The target is a gamma-butyrobetaine hydroxylase-like N-terminal domain-containing protein from Chloroflexota.

Target sequence: MAEPKYEPRSINVQEEGMYVLWQDGKQFLLAHKILRGNCNCASCVDEMTHVRHVGVEDVADNIKIEDILEIGNYAVGILFSDLHDTGIFPFKHIRTLCEGEGQEVA

Starting antibody Fv, with the heavy chain (HC) and light chain (LC) each numbered sequentially: VH: EVQLVQSGAEVKKPGASVKVSCKASGYISSFLFVHWVRQAPGQGLEWIGYIILGLGEATYRRKFQGRVTMTADTSTSTVYMELSSLRSEDTAVYYCARGEGFRPLMYYWGQGTLVTVSS VL: DVQVTQSPSSLSASVGDRVTITCRSSQSLLSILGKILLSWYLHKPGKAPQLLIYEASNRASGVPDRFSGSGSGTDFTLTISSLQPEDFATYYCQQYVGTPYTFGQGTKVEIK

All structures and effects described here were predicted by a model, and none was checked at the bench.

The first mutant, LC S31->R, was predicted to diminish binding severely relative to the starting design, which served as the reference until something improved on it. In CDR-L1, the serine had hydrogen bonded to target E70. Arginine might seem a natural partner for a glutamate, but the mutant could not be placed reliably on the target. Perhaps the site suited a short hydroxyl group and had no room for a long side chain.

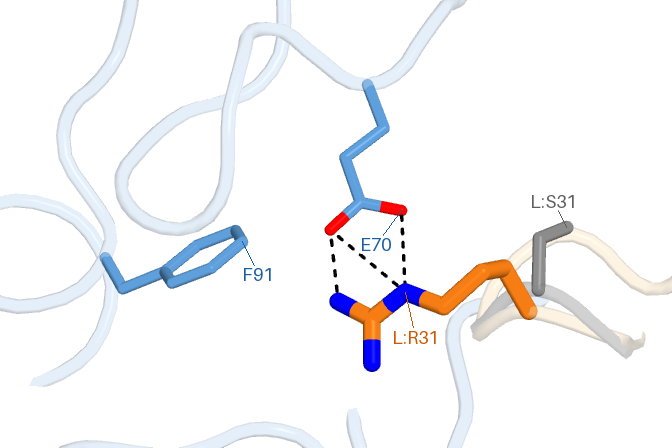
LC S31->R near target E70 and F91, with the old side chain in gray, the new one in orange and target residues in blue. These views use one predicted model apiece and draw its polar contacts as dashes; the description keeps to bonds found in a majority of the models.

With HC F31->K, in CDR-H1, computed binding went down. The phenylalanine had rested against target D85, T86, G87 and I88, whereas lysine only grazed D85 and T86. A positive charge near the aspartate apparently could not make up for the broad, flat surface of the ring.

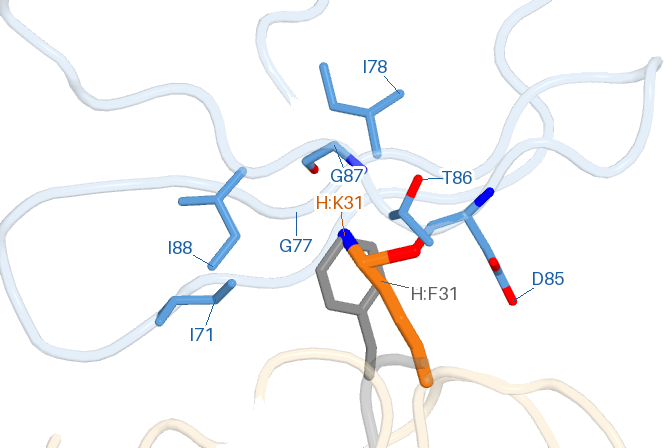
HC F31->K beside the target stretch from D85 to I88.

HC F31->Y was also expected to reduce affinity. Tyrosine kept the packing with target D85, T86 and I88, reached L69 and G77, and hydrogen bonded to the backbone of D85 and G87. Those contacts looked favorable and did not explain the loss. One possibility is that removing water from the hydroxyl cost more than the new bonds repaid.

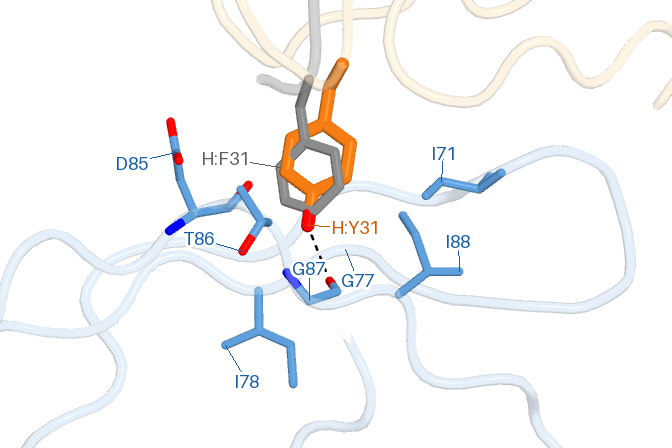
HC F31->Y among target G77, D85, T86, G87 and I88.

Computed binding fell steeply for HC F31->P, and no dependable model of the complex emerged. Proline lacks the aromatic face that had covered target D85 through I88. It also restricts the backbone and removes an amide hydrogen, so it may have distorted CDR-H1 as well.

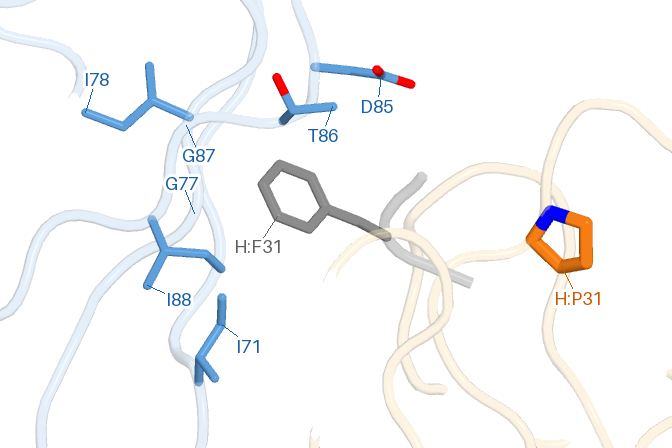
HC F31->P laid onto the reference pose, next to target D85, T86, G87 and I88.

HC F31->D was predicted to be deleterious. Aspartate made no lasting contact with the target, plausibly because it was short and was repelled by target D85. The antibody also shifted: HC F33 gained packing with target G72, HC F102 with target I71, and LC V97 formed a backbone hydrogen bond to target N73. Meanwhile, the salt bridge from HC R103 to target D67 was lost, so the effects spread well beyond the changed residue.

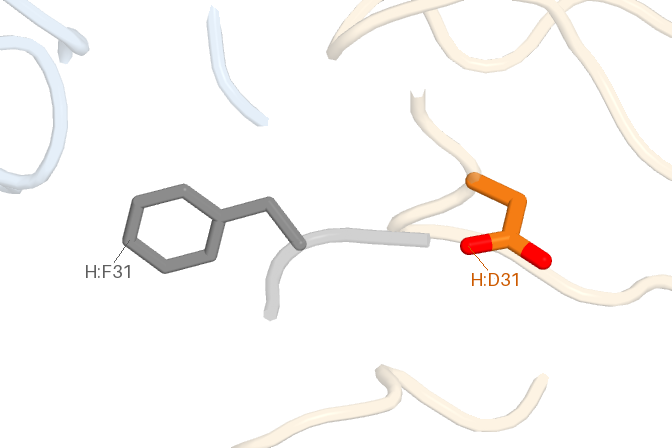
HC F31->D, with the reference antibody laid onto the mutant's pose and no target residue near enough to draw.

In CDR-H3, HC F102->Y was predicted to diminish binding. Phenylalanine had lain against target D67, L69 and L79, and tyrosine retained only L69. The added hydroxyl was probably awkward to accommodate on a patch formed largely by leucines.

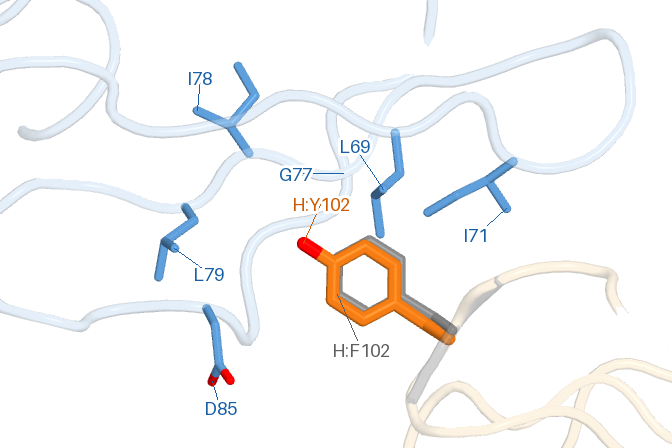
HC F102->Y near target L69, I71 and L79, with the reference antibody laid onto the mutant's pose.

A large drop in affinity was expected from LC L33->Y. This CDR-L1 leucine had nestled among target I11, I68, L69 and E70, while the tyrosine mutant had no trustworthy binding position. The likely problem was that a long, rigid ring with a polar tip did not fit a mostly hydrophobic spot that had suited leucine.

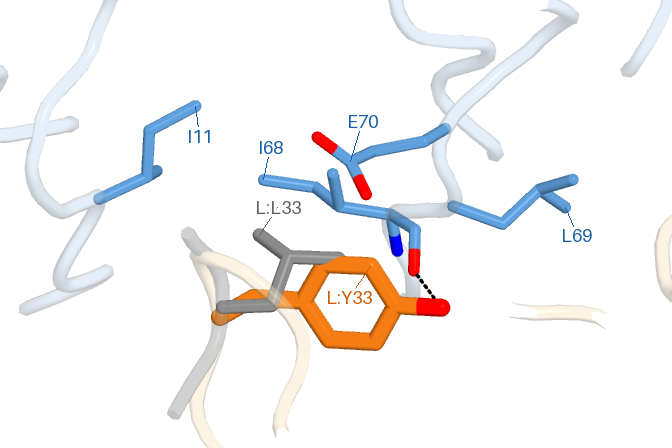
LC L33->Y with target I11, I68, L69 and E70.

HC F102->L was predicted to be neutral, and the reference kept its phenylalanine. Like tyrosine, leucine held on to target L69 and lost D67 and L79, so the missing contacts alone could not explain why tyrosine fared worse. Together, the two mutants suggested that being nonpolar mattered more here than being aromatic.

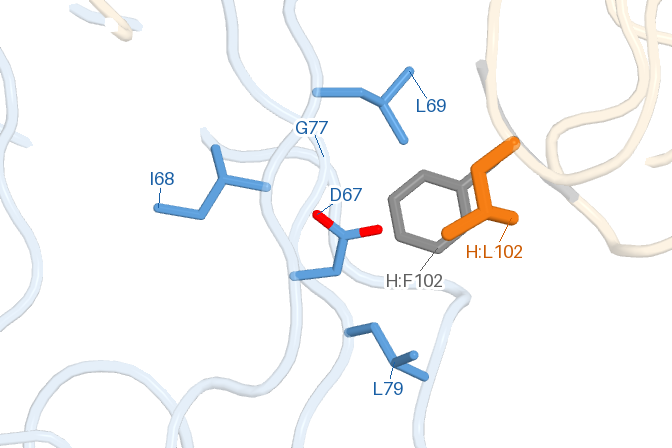
HC F102->L beside target D67, L69 and L79.

Computed binding went down with LC I32->V. In CDR-L1, the isoleucine had contacted target P8, R9, I11, E70 and F91, and its main chain had hydrogen bonded to that of I11. Valine is only one carbon smaller, yet the mutant's placement became uncertain. That carbon may have been needed to fill the site.

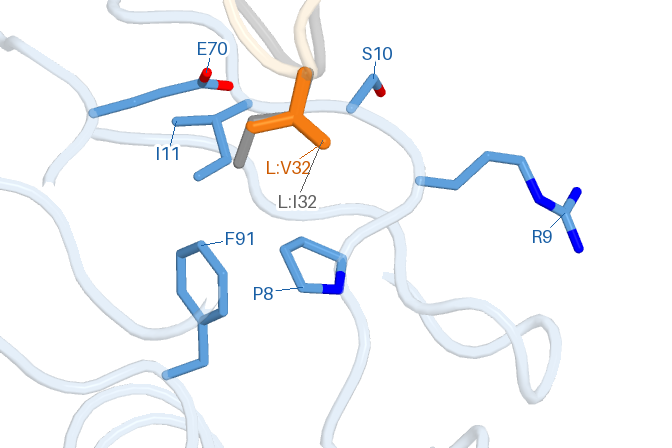
LC I32->V among target P8, R9, I11, E70 and F91.

HC F31->N was predicted to be strongly deleterious. No reliable complex was obtained, so the asparagine's contacts could not be read. Because it is uncharged, the result suggested that repulsion was not the whole story for aspartate, and that small polar groups were poor substitutes for a ring lying across target D85 through I88.

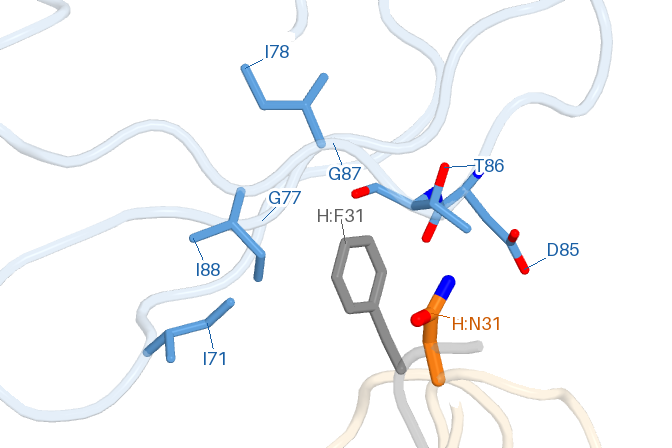
HC F31->N superimposed on the reference pose, near target D85, T86, G87 and I88.

The change LC I32->Y was expected to reduce affinity. Isoleucine's contacts around target I11 and F91 gave way to a poorly defined binding mode. Having an aromatic neighbor in F91 was apparently not enough to favor a ring, which may have been too bulky for the space.

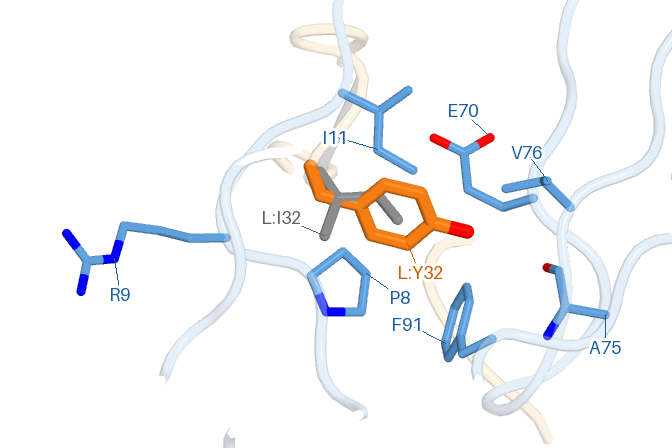
LC I32->Y with target P8, I11, E70, V76 and F91.

For LC I32->L, computed binding dropped sharply, again without a convincing arrangement on the target. Leucine matches isoleucine in size and is similarly hydrophobic, but it branches one carbon farther from the backbone. Taken with valine and tyrosine, this implied that the site by target P8, I11 and F91 selected for isoleucine's particular shape.

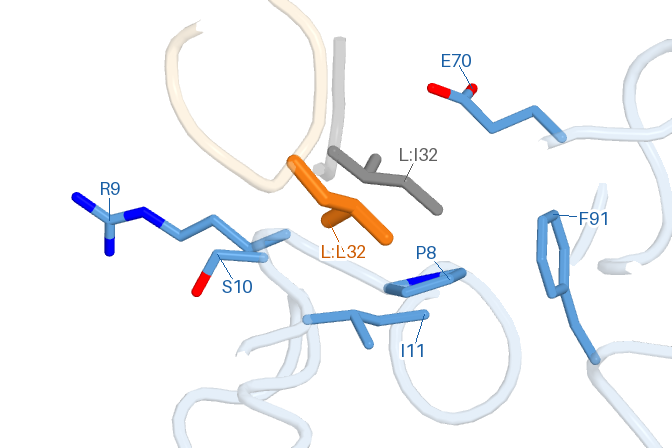
LC I32->L laid onto the reference pose, beside target P8, R9, I11, E70 and F91.

HC A58->T, in CDR-H2, was predicted to boost binding. Neither alanine nor threonine touched the target consistently, but contacts changed elsewhere. HC I52 gained packing against target I71 and HC L55 against target T86, while HC F31 lost its contact with target I88. The branched threonine may have acted indirectly, by adjusting how CDR-H2 presented its hydrophobic residues. This mutant became the reference.

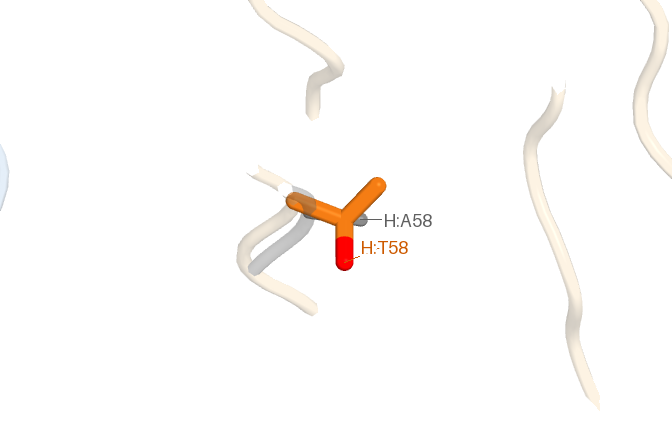
HC A58->T, with no target residue close enough to be drawn.

Against that new reference, HC S29->Y was predicted to be deleterious. The CDR-H1 serine had made no persistent contact, and tyrosine merely brushed target D85. In addition, HC L55 lost its recently gained packing with target T86. The larger residue seemed to disturb the nearby interface while adding little itself, and the serine was kept.

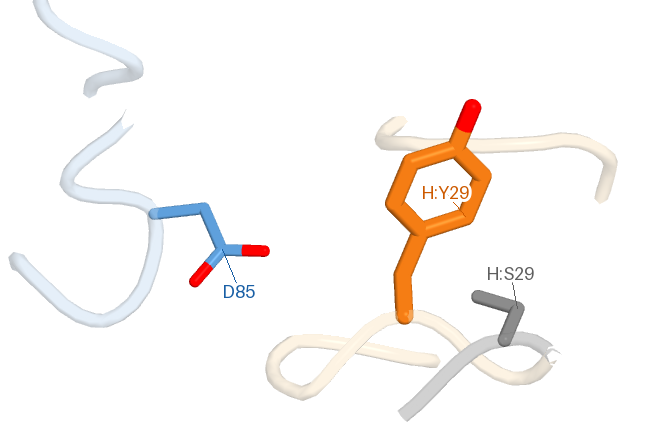
HC S29->Y next to target D85.

LC K35->R, also made on the reference carrying HC T58, was expected to enhance affinity. The CDR-L1 lysine had no stable partner on the target. Arginine formed a salt bridge with target D67 and a hydrogen bond to the backbone of target I68, and HC F31 regained its contact with target I88. Since the charge was unchanged, the benefit probably came from arginine's longer reach and its ability to donate hydrogen bonds in several directions. The change was carried forward.

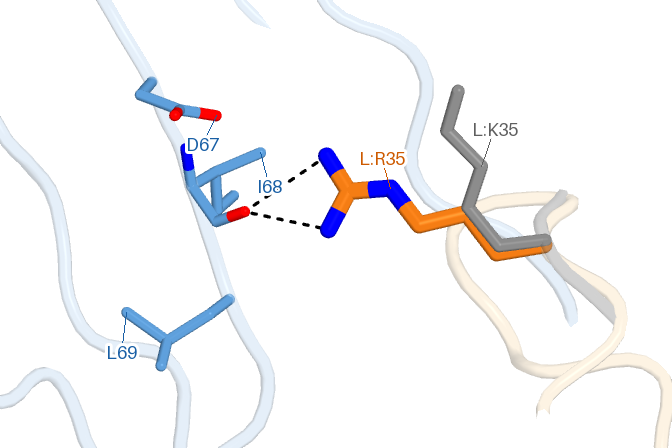
LC K35->R with target D67, I68 and L69.

The best design overall was HC A58->T + LC K35->R, whose computed binding was far above that of the starting antibody and whose interface was modelled with confidence.

Final sequence: VH: EVQLVQSGAEVKKPGASVKVSCKASGYISSFLFVHWVRQAPGQGLEWIGYIILGLGETTYRRKFQGRVTMTADTSTSTVYMELSSLRSEDTAVYYCARGEGFRPLMYYWGQGTLVTVSS VL: DVQVTQSPSSLSASVGDRVTITCRSSQSLLSILGRILLSWYLHKPGKAPQLLIYEASNRASGVPDRFSGSGSGTDFTLTISSLQPEDFATYYCQQYVGTPYTFGQGTKVEIK

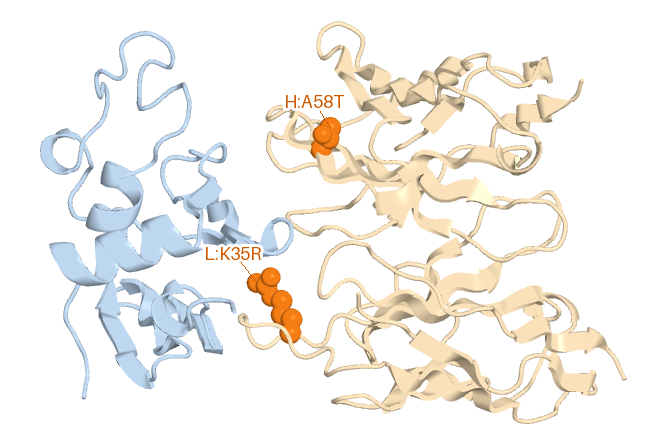
The whole final complex, with the target in pale blue, the antibody in pale orange and the side chains from HC A58->T + LC K35->R as orange spheres.

For this target, the predictions favored closely fitted nonpolar side chains at the heart of the interface. They preferred phenylalanine at HC 31, which in the final design covered target L69, I71, G77, D85, T86 and I88. They also preferred isoleucine at LC 32, against target P8, I11 and F91, and leucine at LC 33, against target I11 and I68 through E70. HC 102 accepted either phenylalanine or leucine over target L69. Threonine at HC 58 appeared to help indirectly, through the packing of HC I52 and HC L55.

Around that core, the predictions favored polar groups with suitable reach: serine at LC 31 for target E70, and arginine at LC 35 joining HC R103 at target D67. The final model also retained hydrogen bonds from HC S30, HC Y50, HC E57 and LC T99 to target D85, G72, Y74 and N73, respectively, although those antibody positions were never varied. The predictions disfavored tyrosine in place of the hydrophobic anchors, polar residues or proline at HC 31, bulky replacements at LC 31 and HC 29, and even conservative swaps at LC 32.